Scientist: The target is an Hsp20/alpha crystallin family protein from Candidatus Lokiarchaeota archaeon.

Target sequence: MSELLEEEKSSEKELEKDKPSKLIAYPQICAMENEDGTGFDIEFQLPGVDKDTIKLKMDDEYIYITGETDTVKYAGFYNLCCPVEPKKAKTSYKEGLLKIHVPYKEIEMHTIDVKIE

Starting minibinder: QRRQELQQRFLQRLILADEEKESMSKGQLEEVLRNIAAEVFLEAGEEEFDAFFRMIRSAARVFFDEDFDDDEIVQIVEEARREAEEELERRRQ

Here is the predicted structure of the unmutated complex.
Amino acid sequence: MSELLEEEKSSEKELEKDKPSKLIAYPQICAMENEDGTGFDIEFQLPGVDKDTIKLKMDDEYIYITGETDTVKYAGFYNLCCPVEPKKAKTSYKEGLLKIHVPYKEIEMHTIDVKIE
Amino acid sequence: QRRQELQQRFLQRLILADEEKESMSKGQLEEVLRNIAAEVFLEAGEEEFDAFFRMIRSAARVFFDEDFDDDEIVQIVEEARREAEEELERRRQ
């Protein structure tokens, strides 16, 4: 009767029979270069998600986000096309919309004038 | 559609592994990650291997940067790819 349940339970948390897994949904994303050309403005649609459940991880090329409601778990993974500086990211969340502003990574510490011939 | 569905299932499995990792040894976590990756490669098919290799490596870096360095992650994902290649070859003959 329960041998299959025992195998699942020993391997993963979601093996609990009386605790249905939440539906996994992919959040809609919009990412654009900001008006100043200094970085990205990114928006995630996370309707109904409690701010305290949002996990946002970034490195200089990738962004990962999760967040959940009582019935849905959002999970998204995205490649940013240009390197960014995650330590300078600024975020805000209201009414199911997570906004992220992240500047590009500084590429050179010194610049030179390039002459056009 | 099919690529997106596979990506979502992959992310779900990574989320579960991340939630469980504090109860695992490093070796156990490596095995879990390798198994997840191998199943993804196998379902994706050989034409998708390069794209999924990059995605899996990148996601693993985001989730498990405190557990594995980049070389270890690449090795795990390469082993998973190899396991999937062997299984696909086995299925042909």
């Amino acid at each position: 009767m329960s041998e299959l349940l025992e195998e699942e339970k020993s391997s993963e948390k979601e093996l609990e029979k009386d605790k249905p897994s939440k539906l996994i949904a992919y959040p809609q994303i919009c990412a654009m270069e900001n008006e100043d050309g200094t970085g990205f403005d990114i928006e995630f649609q996370l309707p109904g998600v409690d701010k305290d459940t949002i996990k946002l991880k970034m490195d200089d090329e990738y962004i990962y986000i999760t967040g959940e409601t009582d019935t849905v778990k959002y999970a998204g993974f995205y490649n940013l096309c240009c390197p960014v500086e995650p330590k300078k990211a600024k975020t805000s969340y209201k009414e199911g919309l997570l906004k992220i502003h992240v500047p590009y990574k500084e590429i050179e510490m010194h610049t030179i004038d390039v002459k056009i011939e | 559609q099919r690529r997106q569905e596979l990506q979502q299932r992959f992310l779900q499995r990574l989320i579960l592994a991340d939630e469980e990792k504090e109860s695992m040894s490093k070796g156990q976590l490596e095995e879990v990650l390798r198994n997840i990756a191998a199943e993804v490669f196998l379902e994706a098919g050989e034409e998708e291997f390069d794209a999924f290799f990059r995605m899996i490596r990148s996601a693993a870096r985001v989730f498990f940067d405190e557990d594995f360095d980049d070389d270890e992650i690449v090795q795990i994902v390469e082993e998973a790819r190899r396991e999937a290649e062997e299984e696909l070859e086995r299925r042909r003959q």

Colleague: All structures and binding outcomes here are computed predictions, not measurements.

Scientist: What does E19K+E20A do in the binder's first helix?

Colleague: It is a predicted loss, so the starting design remains the incumbent. Binder Glu19 originally forms a salt bridge with target Lys73, while Glu20 grazes target Lys13. A lysine facing Lys73 could repel it, but the variant has no reliable pose to check.

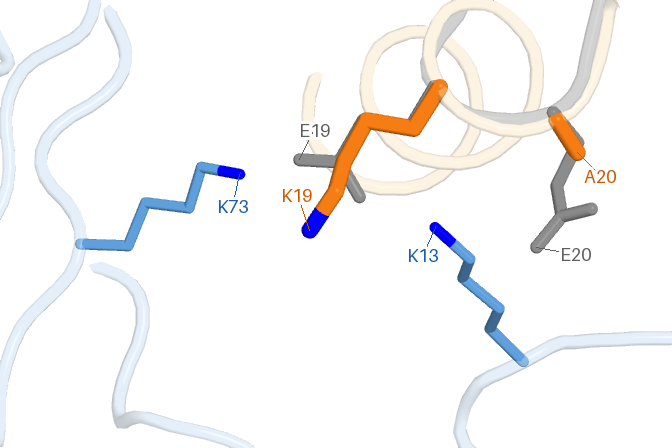
E19K+E20A is overlaid on the earlier pose, with old side chains gray, new ones orange, and target Lys13 and Lys73 blue. Each close-up shows one of several predicted models, with close polar atoms joined by dashes; a bond that most other predictions lack is treated as absent in the text.

Scientist: And Q12M+M55P+V62L, across helices 1 and 3?

Colleague: The score is about level, so the incumbent stays. Binder position 12 moves from target Ile24 to Tyr26, and position 55 from target Phe77 to Tyr62. Binder Leu62 trades valine's packing on target Lys57 and Tyr64 for a backbone hydrogen bond to Lys57. These exchanges may cancel in the shifted pose.

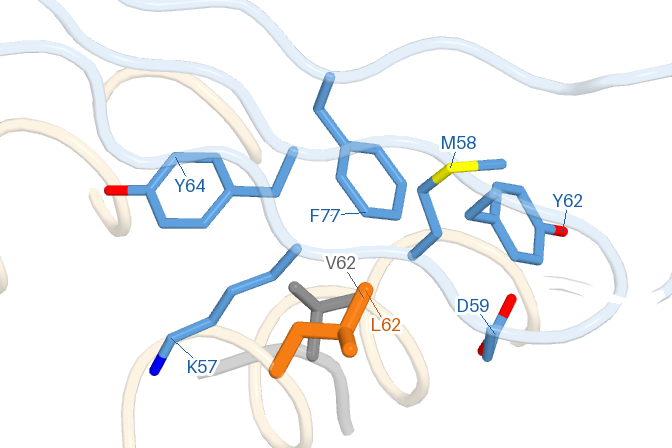
V62L is shown with target Lys57, Tyr62 and Tyr64.

Scientist: What about adding positive charges with Q8K+V62R?

Colleague: Predicted binding hardly changes, and neither is kept. Binder Lys8 retains glutamine's contact with target Tyr26 and adds Phe77. In a different pose, binder Arg62 leaves valine's site to pair with the target's acidic Asp59 and Glu61 and rest on Tyr62.

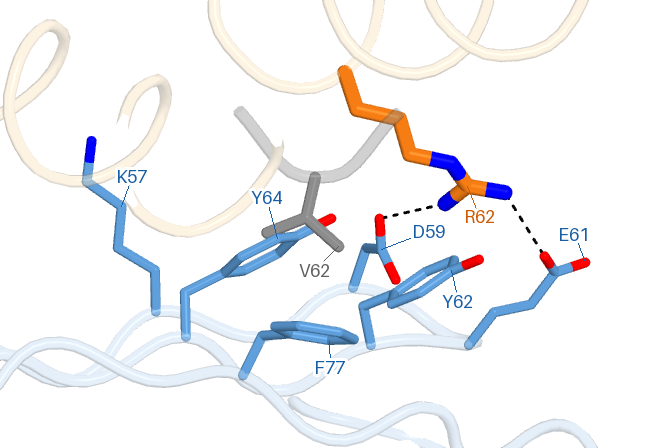
V62R is shown with target Asp59, Glu61 and Tyr62.

Scientist: How does I15L+V62A fare?

Colleague: It roughly ties with the incumbent, which stays. Binder position 15 keeps target Thr66 but swaps Lys73 for Ala75. Binder Ala62 still packs against target Lys57 and Tyr64 and adds a backbone hydrogen bond to Lys57, so a shift in pose may accommodate the smaller side chain.

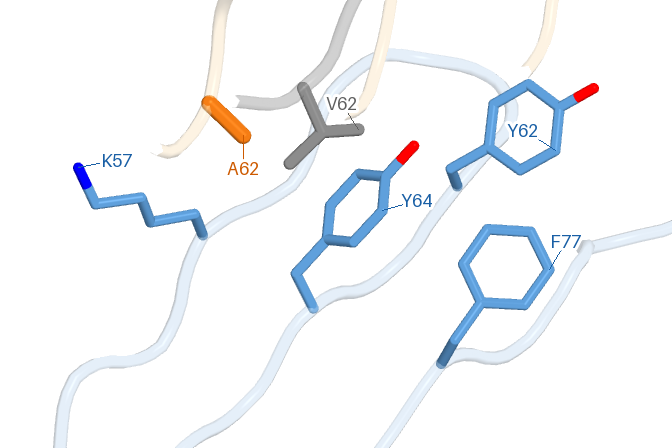
V62A is shown with target Lys57 and Tyr64.

Scientist: What happens with L11R+M55F+A59T?

Colleague: It is predicted to bind worse and is dropped. In the incumbent, binder Leu11 lies against target Ala75, Gly76 and Phe77, binder Met55 also meets Phe77, and binder Ala59 has no stable partner. Burying arginine on that nonpolar strand could be costly, but there is no dependable pose, and no edit is isolated.

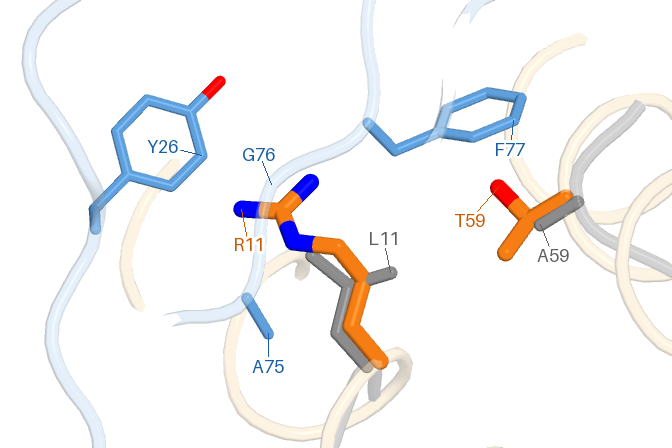
L11R+A59T is overlaid on the earlier pose with target Ala75, Gly76 and Phe77.

Scientist: And Q12V+E19Q+E20D, all in helix 1?

Colleague: It is about even by the score and is set aside. Binder Val12 keeps the packing on target Ile24, while binder Asp20 has no lasting contact. Neutral Gln19 gives up the salt bridge and only brushes target Lys73, suggesting that this charge pair is dispensable here.

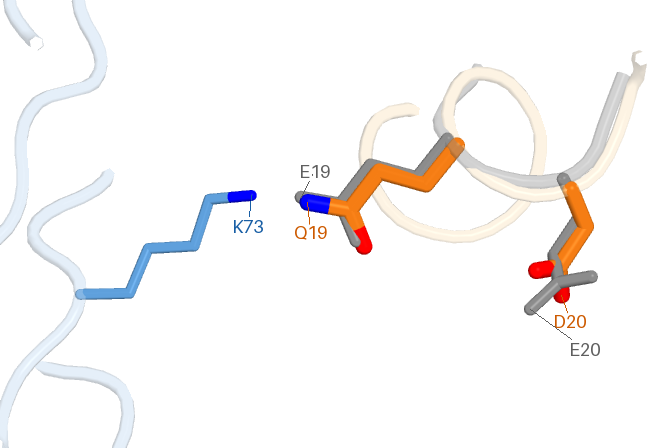
E19Q+E20D is shown with target Lys73, the old binder overlaid on the new pose.

Scientist: What does D18I+V62I do?

Colleague: Predicted binding is similar, so the incumbent holds. Binder position 18 loses its faint contact with target Lys55. Binder Ile62, slightly larger than valine, reaches target Asp59 as well as Lys57 and Tyr64, without evident benefit.

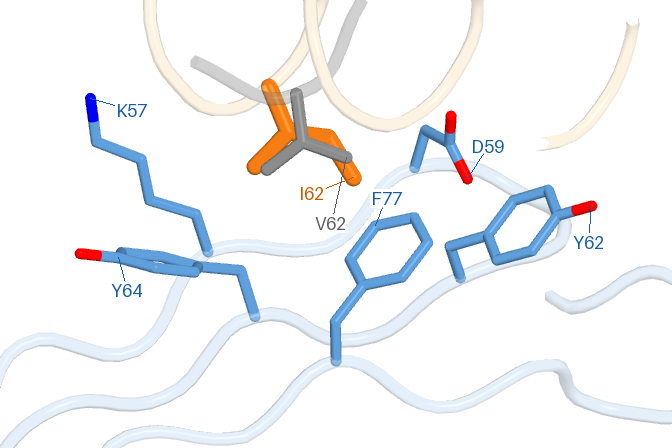
V62I is shown with target Lys57, Asp59 and Tyr64.

Scientist: And S58G+F63M, in helix 3?

Colleague: That is a predicted gain and becomes the incumbent. Binder Gly58 largely relinquishes serine's contact with target Tyr62, while binder Met63 keeps target Tyr64 and adds Phe77. The pose shifts, and binder Asp18 hydrogen bonds to Tyr64, although some packing elsewhere is lost. Less bulk and a flexible methionine may let the helix settle differently, but the edits share the credit.

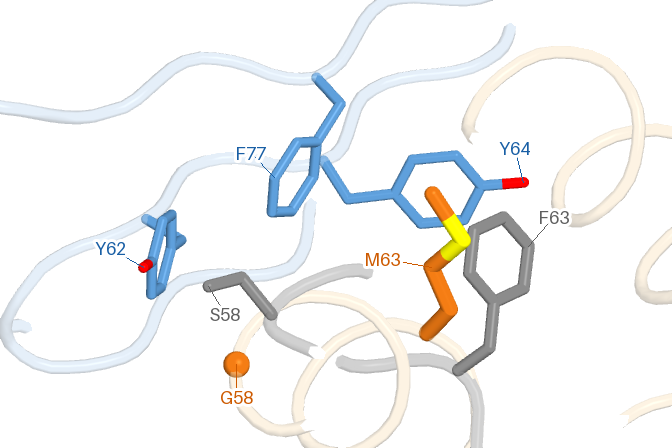
S58G+F63M is shown with target Tyr62, Tyr64 and Phe77.

Scientist: From there, what does I15V+S23E give?

Colleague: It is inferior by the score and is discarded. Binder position 15 moves from target Ala75 to Tyr64 and Lys73, while loop position 23 has no stable contact either way. Binder Asp18 loses target Tyr64 and binder Met63 loses target Phe77, perhaps without enough in return.

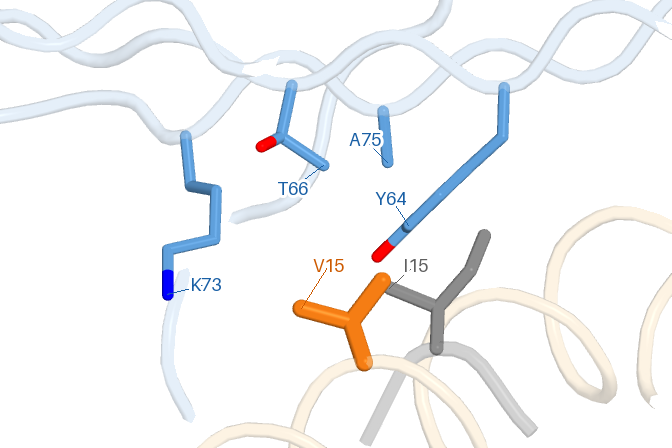
I15V is shown with target Tyr64, Lys73 and Ala75.

Scientist: How about L16R+E30R+D65P?

Colleague: It is predicted to bind more weakly, so the incumbent stands. Binder Arg16 loses leucine's light touch on target Ile24, and position 30 in helix 2 remains unengaged. In a binder loop, Pro65 removes aspartate's salt bridge to target Lys57, though this round cannot assign blame to one edit.

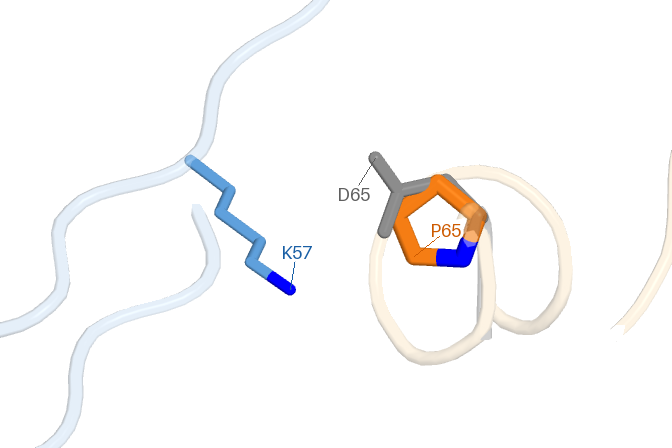
D65P is shown with target Lys57, the old binder overlaid on the new pose.

Scientist: And I15V+L16R+A59M?

Colleague: It is a large predicted gain and takes over as incumbent. Binder Val15 leaves target Ala75 for Ile24, Tyr64 and Lys73. Binder Arg16 now lies along target Ser21 and Ile24 and hydrogen bonds to the backbone of Lys22. Binder Met59 meets target Phe77, as alanine does, but offers more nonpolar surface. Binder Gln8 also gains a backbone hydrogen bond to target Tyr26.

I15V and L16R each appear in an earlier predicted loss, so context seems to matter. Met59 may support a pose that suits them, but it is never tested alone.

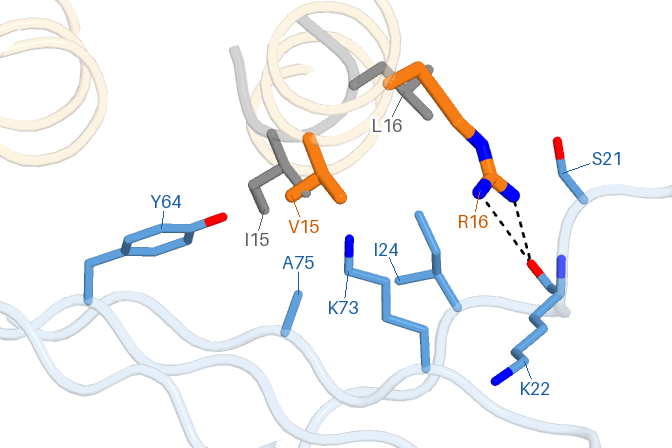
I15V+L16R is shown with target Ser21, Lys22, Ile24, Tyr64 and Lys73.

Scientist: What comes of Q8M+Q12Y+V62E?

Colleague: It is predicted to bind far worse and is rejected. Binder Met8 and Tyr12 still meet target Tyr26 and Ile24, respectively, but the hydrogen bond to Tyr26 disappears. Binder Glu62 exchanges a backbone hydrogen bond to target Lys57 for a salt bridge. Its charge may sit poorly near target Asp59 and the aromatic rings, though any of the edits could contribute.

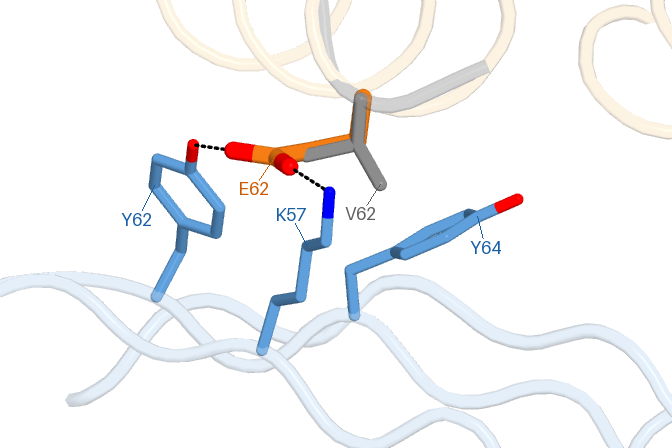
V62E is shown with target Lys57, Tyr62 and Tyr64, the old binder overlaid on the new pose.

Scientist: And two tyrosines, R16Y+E19Y?

Colleague: A predicted loss, leaving the incumbent in place. Binder Tyr16 keeps target Ile24 but loses the bond to the Lys22 backbone, and binder Tyr19 touches target Lys73 without a salt bridge. Binder Gln8 also loses target Tyr26. The rings seem to preserve local packing at the expense of polar contacts.

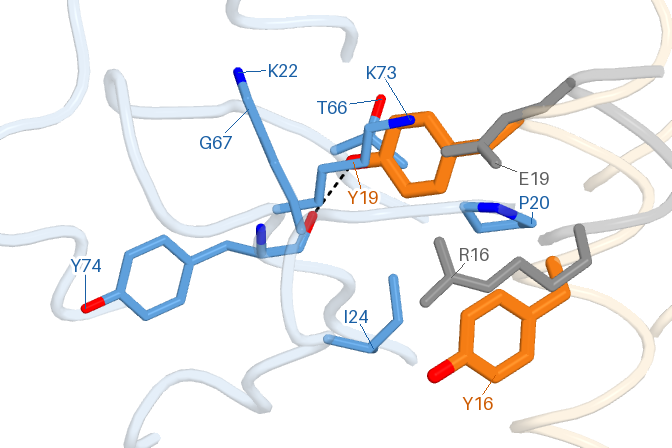
R16Y+E19Y is shown with target Lys22, Ile24 and Lys73.

Scientist: What about L11M+Q12E?

Colleague: The score is essentially unchanged, and neither carries forward. Binder Met11 covers much the same patch as leucine, exchanging target Tyr64 for Ala75. Binder Glu12 stays on target Ile24 and hydrogen bonds to Tyr26, possibly offsetting the bond that binder Gln8 loses there.

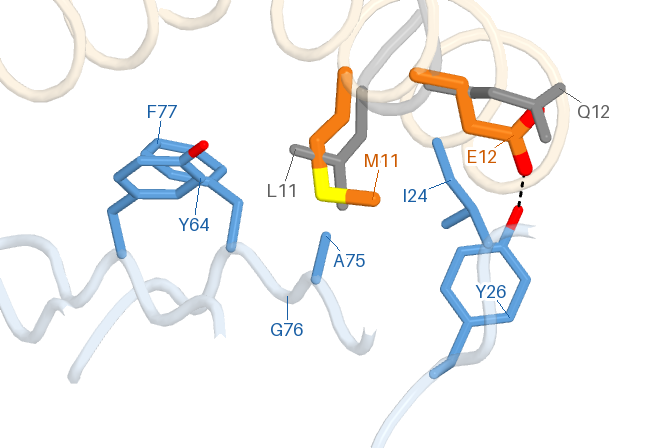
L11M+Q12E is shown with target Ile24, Tyr26, Ala75 and Phe77.

Scientist: How does L29A+V62I compare?

Colleague: It is predicted to bind about equally, so the incumbent remains. Binder position 29, in helix 2, has no stable target partner before or after. Binder Ile62 keeps the bond to target Lys57 and trades Asp59 for Tyr64 and Phe77. Binder Val15 loses Tyr64 and Met63 loses its backbone bond to Lys57, which may balance that.

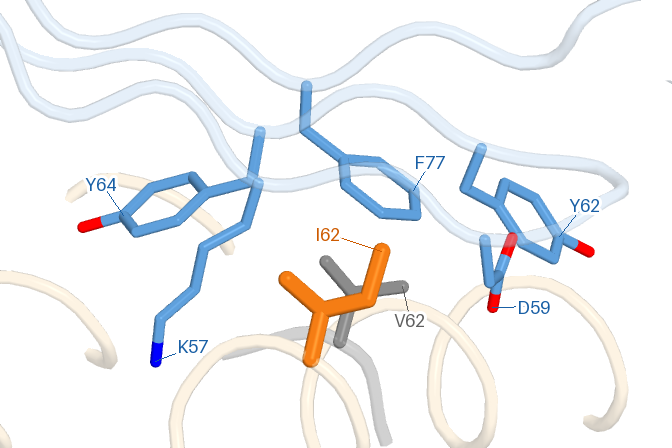
V62I is shown with target Lys57, Tyr62, Tyr64 and Phe77.

Scientist: And Q12A+D65P?

Colleague: It is superior by the score and becomes the incumbent. Binder Ala12 keeps target Ile24 with a small, helix-favoring side chain. Binder Pro65 again gives up the salt bridge to target Lys57, but binder Leu11 gains target Ala75, and binder Arg61 pairs with target Asp60 and packs against Tyr62. Those indirect gains may explain it. Since D65P also appears in a predicted loss, proline is no general remedy.

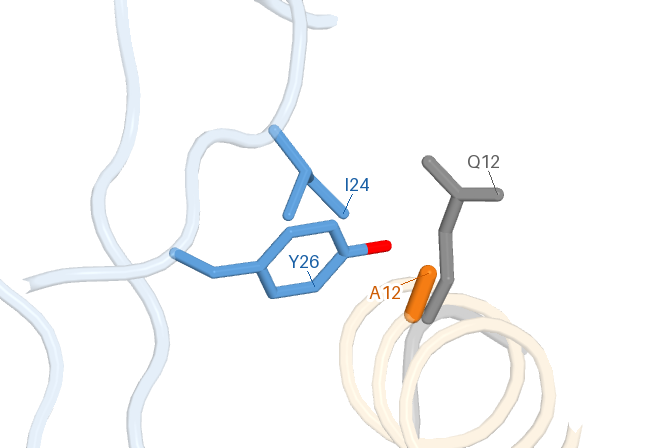
Q12A is shown with target Ile24 and Tyr26.

Scientist: Which design is best overall?

Colleague: This incumbent, carrying Q12A+I15V+L16R+S58G+A59M+F63M+D65P. It is predicted to bind far more tightly than the start, with a confidently modelled interface.

Final sequence: QRRQELQQRFLARLVRADEEKESMSKGQLEEVLRNIAAEVFLEAGEEEFDAFFRMIRGMARVMFPEDFDDDEIVQIVEEARREAEEELERRRQ

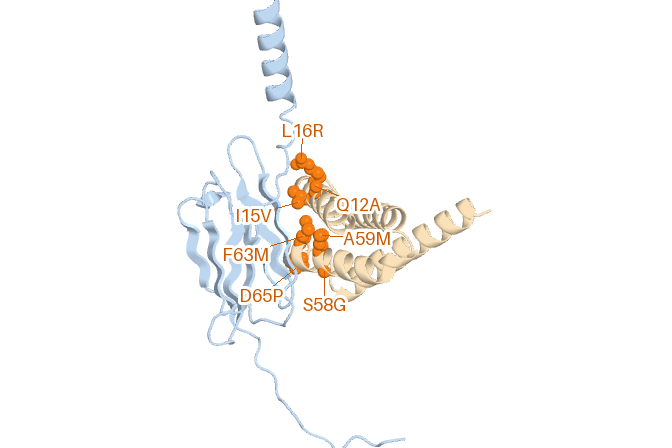
The final complex has the target pale blue, the binder pale orange, and side chains that differ from the start as orange spheres.

Scientist: What does this target want from a binder?

Colleague: The predictions favor nonpolar coverage of the target's strands around Tyr64 and Phe77, supplied by binder Leu11 and Val15 in helix 1 and Met59, Val62 and Met63 in helix 3. Small residues suffice at binder positions 12 and 58, and position 62 tolerates several aliphatic sizes.

Around that core, they favor polar partners: binder Gln8 bonding to target Tyr26, binder Arg16 reaching the backbone of target Lys22, and binder Arg61 facing target Asp59, Asp60 and Glu61. Binder Glu19 pairs with target Lys73, although glutamine appears tolerable.

They disfavor designs with arginine at binder position 11, lysine at 19, glutamate at 62, or tyrosines at 16 and 19. Each warning comes from combined edits, and the same edit can accompany a predicted loss in one setting and a gain in another.